Editing a minibinder against a bdelloid rotifer tektin

The starting design was a 67-residue minibinder, two helices joined by an acidic loop, lying along a helical stretch of tektin from Bdelloidea. The structures and outcomes described here were all computed, and none has been checked by experiment.

The target sequence: MRKAHYMLDRDLKYKFTAQSIDKHTMNLNLTSPSIYLKEGITNINSRRSFDRHIYESKQAKQKLEDQLYDIDLLINQLEENIKNTEKGIHDKEQCLKLTRTRLDIRHKRPNVDLFYNAPQKCLIEEIRVIECQIQKRQEHLAESDVGLRNLNLDKLILEKDIETKTNTIFVDEVECHESLRTLISVEDW

The starting binder: MSDSDSDDDDTSSRIRARLRRFLVILLENRAEIDDDGDDDDDDDDDELAQLAKQIRILMELLARFES

A model of the two together, with the target as the first chain:
């Protein structure tokens, strides 16, 4: 039992060292096992620290990318709402044109029953209702346009943050590679 | 530093504020279309259906941020 546990622990240590350090430097480790084994443990700890930092940075980048997806979803929904609102306004404008034309035709009639005419009063009220409906939709459209502008600005800020994070990750990966190259060069001596 | 954590919180808070603002806009628009009182206008029914769909999508997104 103790012999098998010791052999397993030793095998795991060498396997981990071989996977963590370039295979070509493993020959130097085998020629001076006590020295290179100690250096290998230090290299493994340094690599774990770099790998953990890079992993955490990539997780932070993924969170930003998820937020960008959410902003794009909001932008798409707002653009769809604007389009639907504009169609609604156009449809109401067509109704308004028709109702105004009907009223204009009635104003050309002879002056026998010009005042307090029930059909004319209905047309005037219909015009006012349609005008109110258009005005409310125009106010909604103006609010939606402001919202869309703000979302596009938020998107640009987030895209810049993602680019900055991507560049930081690249620099950190290069720095990790240079640190490992320095350690390998010392061990070659 | 706390500044990098603050940036993530600021962005998430900003998205949540935009979502709530948009939801208010949709709810106000729905209320005004309902107040038009037209029961024969199929175009208003289409607007209400599209608003209901968009409100549901935004409510689901908002629930995701609060969970």
């Amino acid at each position: 039992m103790r012999k098998a546990h010791y052999m397993l622990d030793r095998d795991l240590k060498y396997k981990f060292t071989a996977q963590s350090i370039d295979k070509h430097t493993m020959n130097l480790n085998l020629t001076s096992p006590s020295i290179y084994l100690k250096e290998g443990i230090t290299n493994i700890n340094s690599r774990r620290s770099f790998d953990r930092h890079i992993y955490e940075s990539k997780q932070a980048k993924q969170k930003l990318e998820d937020q960008l997806y959410d902003i794009d979803l909001l932008i798409n929904q707002l653009e769809e709402n604007i389009k639907n609102t504009e169609k609604g306004i156009h449809d109401k404008e067509q109704c308004l044109k028709l109702t105004r034309t009907r009223l204009d035709i009635r104003h050309k009639r002879p002056n026998v029953d010009l005042f307090y005419n029930a059909p004319q009063k209905c047309l005037i009220e219909e015009i006012r209702v349609i005008e109110c409906q258009i005005q409310k939709r125009q106010e909604h459209l103006a609010e939606s346009d402001v919202g869309l502008r703000n979302l596009n600005l938020d998107k640009l800020i987030l895209e810049k943050d993602i680019e900055t994070k991507t560049n930081t990750i690249f620099v950190d990966e290069v720095e990790c590679h240079e640190s490992l190259r320095t350690l390998i060069s010392v061990e070659d001596w | 530093m706390s500044d990098s954590d603050s940036d993530d919180d600021d962005t998430s808070s900003r998205i949540r504020a935009r979502l709530r603002r948009f939801l208010v806009i949709l709810l106000e628009n729905r209320a005004e279309i309902d107040d038009d009182g037209d029961d024969d206008d199929d175009d208003d029914d289409d607007e209400l259906a599209q608003l209901a769909k968009q409100i549901r999508i935004l409510m689901e997104l908002l629930a995701r941020f609060e969970s």

The binder's I15, L19, F22 and L61 rested against a strip of the target made of I71, L74, Q77 and L78. Nearby, its Q54 hydrogen-bonded to the target's Q77 and N81. Salt bridges flanked this middle section: the binder's R18, R21 and R64 paired with the target's D154, E143 and D70, while acidic residues in and around the loop met the target's K92 and R137.

Trial 1. D44F and E47D changed the binder's second helix, where D44 had paired with the target's K92 and R137, and E47 with R137. For this variant, the interface was predicted to bind far worse than in the starting design, the first parent sequence. No reliable pose emerged. Removing one carboxylate and shortening another probably left this basic patch poorly matched.

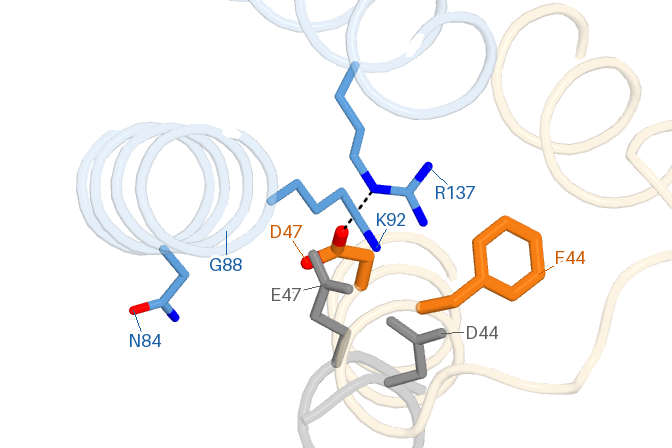
D44F and E47D near the target's N84, G88, K92 and R137, with old side chains gray, new ones orange and target residues blue. Throughout, dashed lines are the polar contacts of just the one model drawn; the text goes by what most predictions agree on, which may be fewer bonds.

Trial 2. E28P, I33L and I57P came together. E28 had sat near the target's like-charged E143, I33 had grazed R137, and I57 had leaned on Q77. The edited form was predicted to perform far worse than the parent sequence. The model could not place it with confidence. Proline lacks the backbone NH that a helix needs, so one in each helix probably disrupted the fold.

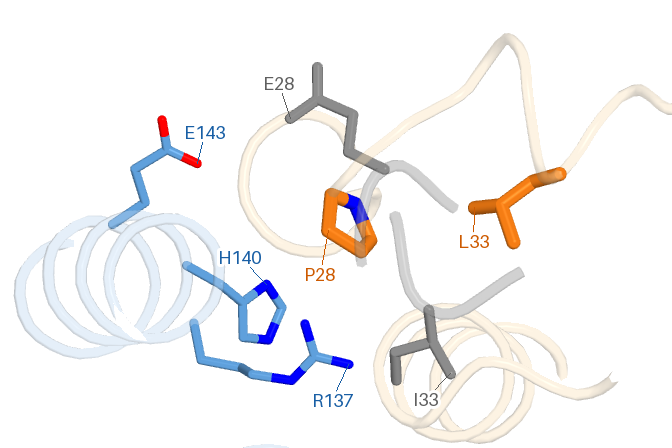
E28P and I33L with the target's R137, H140 and E143.

Trial 3. I33D and E47S altered two neighbors of the target's R137, which I33 had brushed and E47 had held in a salt bridge. Against the parent sequence, the variant lost heavily on predicted affinity. D33 formed its own bridge to R137, but S47 found no lasting partner, and the binder's T11, R14 and I15 lost contacts farther away. A new ion pair apparently could not make up for those losses.

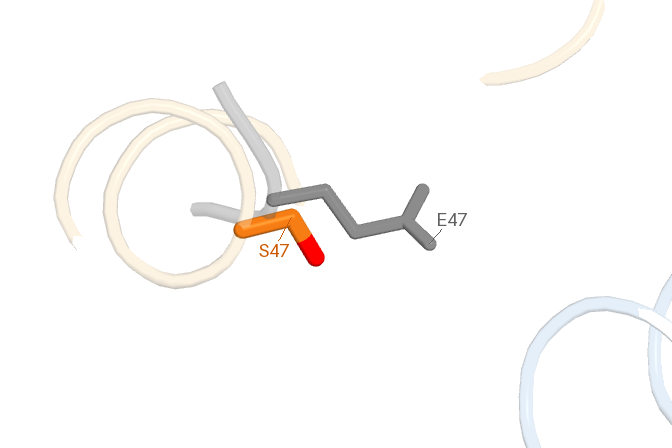
E47S, with the old binder laid onto the new pose and no target residue close enough to draw.

Trial 4. The edits were I15N, F22Y and R64S. I15 had touched the target's Q67 and I71, F22 had nestled among Q77, L78 and N81, and R64 had paired with D70. Together they made for a much worse binder in the prediction, with no dependable pose. Adding polar groups to the hydrophobic face and removing a salt bridge could each have contributed.

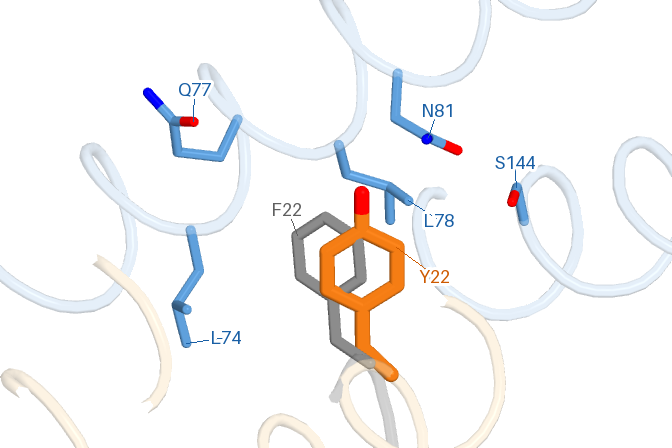
F22Y, laid onto the earlier pose, with the target's L74, Q77, L78, N81 and S144.

Trial 5. F22I, N29A and Q54N shrank the side chains that had met the target's Q77, L78 and N81 (F22), H140 (N29), and Q77 and N81 again (Q54). The modeled interface bound far worse. I22 touched L78 and L151, and A29 still reached H140, but N54 made none of the former hydrogen bonds. The smaller residues probably left the surface around Q77 and N81 poorly covered.

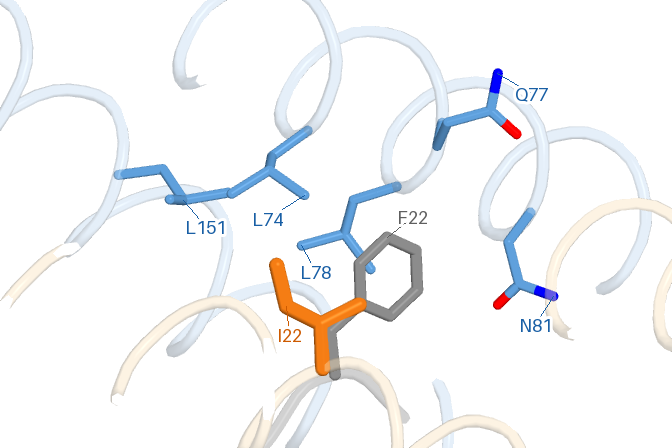
F22I among the target's L74, Q77, L78, N81 and L151.

Trial 6. E32D shortened a residue lying against the target's K136, and D43N neutralized one close to the target's acidic D91. This form was predicted to perform better than the parent sequence, and it became the new parent. D32 stayed against K136 and added a hydrogen bond to H140, while N43 touched and hydrogen-bonded to D91. Turning a repulsion into a hydrogen bond is a plausible gain, though neither edit was tested alone.

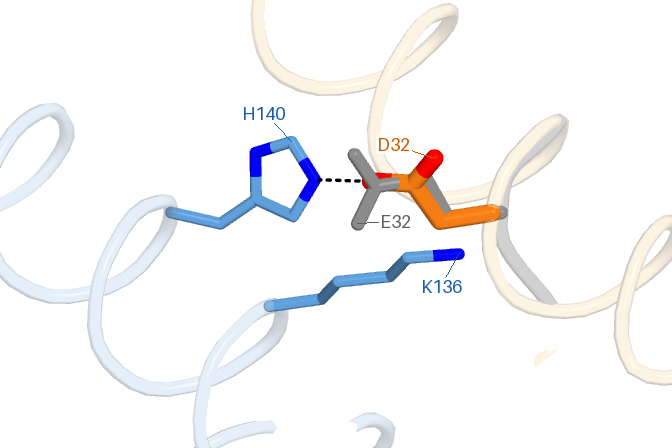
E32D beside the target's K136 and H140.

Trial 7. I25Q and L51E put polar residues where I25 had rested on the target's E143 and L51 had skimmed N81. The variant lost by a wide margin on computed affinity. Q25 hydrogen-bonded to H140 and S144, but E51 had no steady partner, and the binder's T11, I15 and L26 lost contacts. L51 may have helped hold the binder's helices together, a role a charged residue would fill badly.

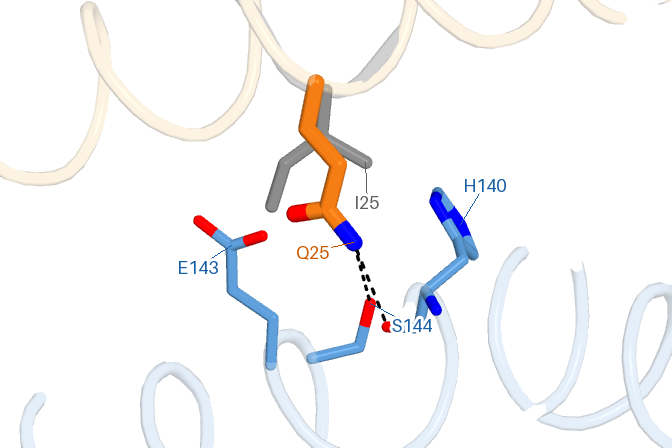
I25Q with the target's H140, E143 and S144, the old binder laid onto the new pose.

Trial 8. S12R, R18D and F65M were combined. S12 had barely reached the target's Q67, R18 had lain along N150 and L151 while pairing with D154, and F65 had covered D70. The edits made for a worse predicted binder. R12 and M65 made only glancing contact, and D18 put a negative charge beside D154. That repulsion was a likely cost, along with the loss of the binder's R21 bridge to E143.

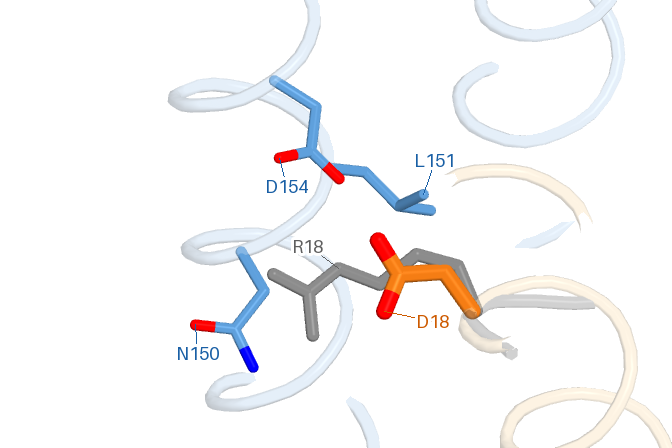
R18D facing the target's N150, L151 and D154.

Trial 9. T11I replaced a residue touching the target's Q67. It came with N29A, next to H140, and Q54N, at the hydrogen bonds to Q77. The interface was predicted to bind far worse. I11 met the target's I157 instead, A29 stayed against H140, and N54 touched Q77 without hydrogen-bonding. As in trial 5, asparagine seemed too short for the job, although the companion edits again clouded the cause.

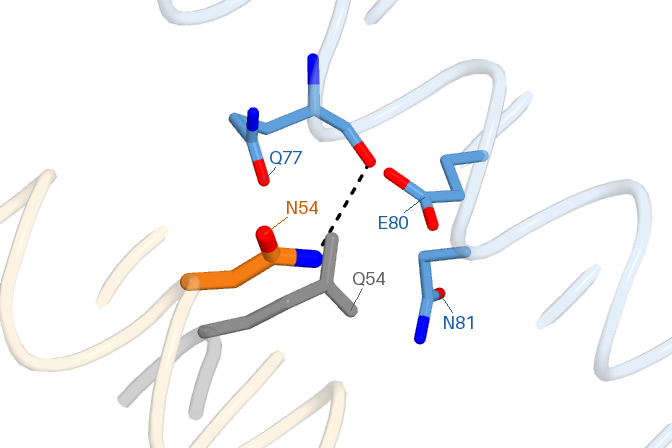
Q54N with the target's Q77, E80 and N81.

Trial 10. D36M and D41V removed acids that had paired with the target's R137 and K92, respectively; D36 had also touched Q133. In the model, this form performed about on a par with the parent sequence, which was kept. M36 settled against C132 and Q133, V41 had no consistent contact, and the binder's N43 lost its hydrogen bond to D91. Either these bridges mattered little or the methionine's packing offset their loss.

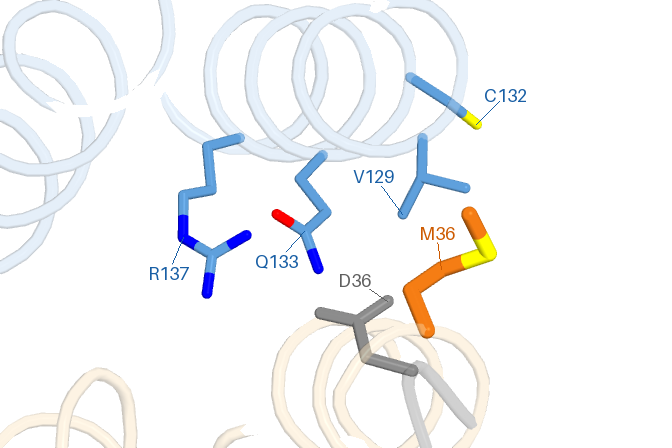
D36M near the target's V129, C132, Q133 and R137.

Trial 11. The edits were D8E, I25A and L58M. D8 had paired with the target's K63, I25 had lain against E143, and L58 had just reached L74. The variant lost badly on predicted affinity. The pose shifted, carrying the binder's I15 from Q67 toward D154 and L158. M58 made fuller contact with L74, but E8 left K63 and A25 hardly met E143. Losing those supports may have let the first helix slide.

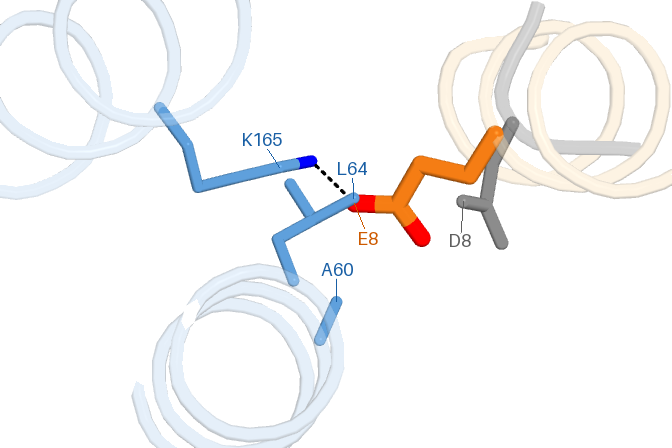
D8E with the target's A60, L64 and K165, the old binder laid onto the new pose.

Trial 12. S12T, E28R and N29A changed the first helix, where S12 had grazed the target's Q67, E28 had sat near E143, and N29 had touched H140. They were predicted to make for a worse binder. A29 kept its contact, but neither T12 nor R28 found a steady partner, so the charge reversal earned no salt bridge. The binder again shifted away from Q67, for reasons the contacts did not reveal.

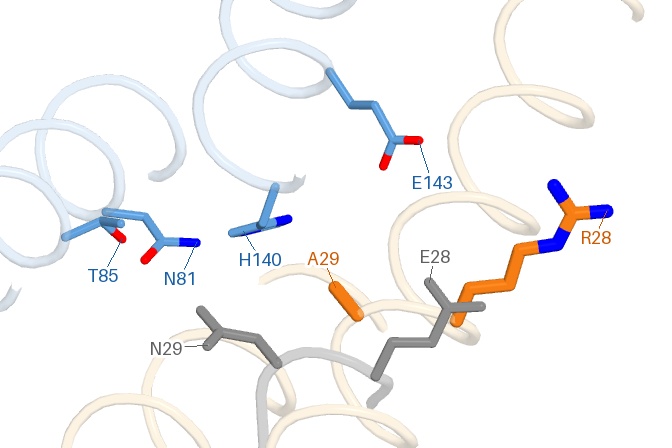
N29A and E28R with the target's N81, T85, H140 and E143.

Trial 13. L26E placed an acid where leucine had rested on the target's N81, and R64K swapped the base paired with D70. The computed interface bound far worse. K64 kept the bridge and E26 hydrogen-bonded to N81, but the binder's Q54 lost its hydrogen bonds to Q77. Partly burying a charge at position 26 probably cost more than its new bond returned.

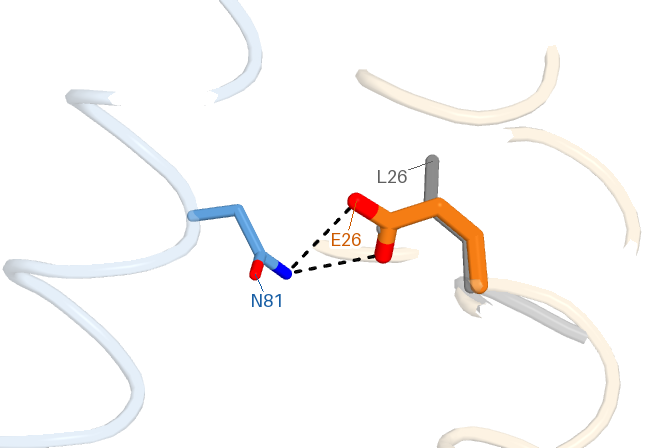
L26E beside the target's N81.

Trial 14. R21N and D32W replaced the residue paired with the target's E143 and the one that touched K136 and hydrogen-bonded to H140. This form was predicted to perform much worse than the parent sequence. N21 had no stable contact, W32 kept only K136, and the pose moved off Q67. Both lost polar links may have helped keep the first helix in register.

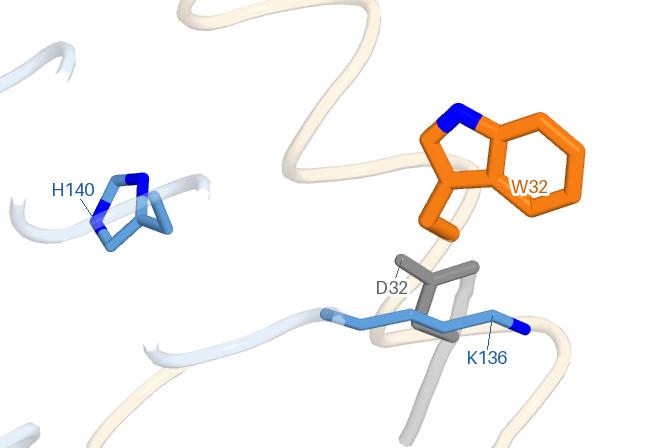
D32W beside the target's K136 and H140.

Trial 15. R14Y changed a residue lying against the target's D154, and D32L changed the one at K136 and H140. The variant lost heavily on predicted affinity, and no trustworthy pose was found. Leucine's side chain cannot hydrogen-bond to H140, and tyrosine removed a positive charge near D154. Either could have hurt.

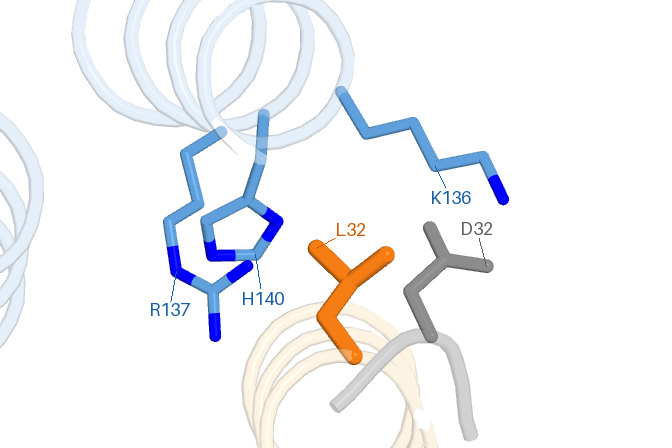
D32L with the target's K136, R137 and H140.

Trial 16. R18K, I25N and D36E were made together. R18 had touched the target's N150 and L151 and paired with D154, I25 had rested on E143, and D36 had touched Q133 and paired with R137. The edits made for a better predicted binder and were carried forward. K18 and E36 kept their salt bridges, and the binder's E28 no longer crowded E143. N25 stayed against E143 while hydrogen-bonding to S144 and to the side chain and backbone of H140. Q25 had made similar bonds in trial 7, so the shorter side chain or the different companion edits probably mattered too.

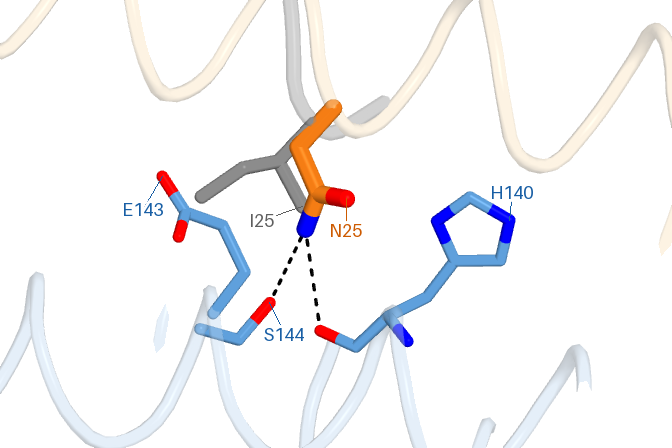
I25N among the target's H140, E143 and S144.

The best design overall carried R18K, I25N, E32D, D36E and D43N. It had a confidently modeled interface and was predicted to bind far better than the starting design.

The final binder: MSDSDSDDDDTSSRIRAKLRRFLVNLLENRADIDDEGDDDDDNDDDELAQLAKQIRILMELLARFES

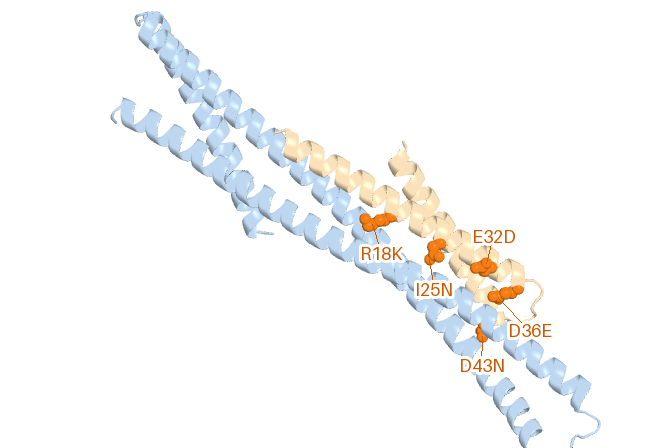
The final complex, with the target pale blue, the binder pale orange and side chains that differ from the start shown as orange spheres.

Because the edits came in groups, the lessons for single positions are inferences. The predictions favored a hydrophobic face of binder residues I15, L19, F22, L26 and L61 along the target's I71 to N81, with a full-length glutamine at binder position 54 reaching Q77. They also favored small polar residues, N25 and D32, around the target's H140, and neutral N43 beside its D91.

At the edges, the predictions favored matched charges: bases at binder positions 18, 21 and 64 for the target's D154, E143 and D70, and acids at 44 and 47 for its K92 and R137 patch. The acids at binder positions 36 and 41 looked more negotiable. They disfavored prolines in the helices, acids in place of L26 or L51, an acid facing the target's D154, hydrophobic residues at binder position 32, and changes that pulled the first helix off the target's Q67.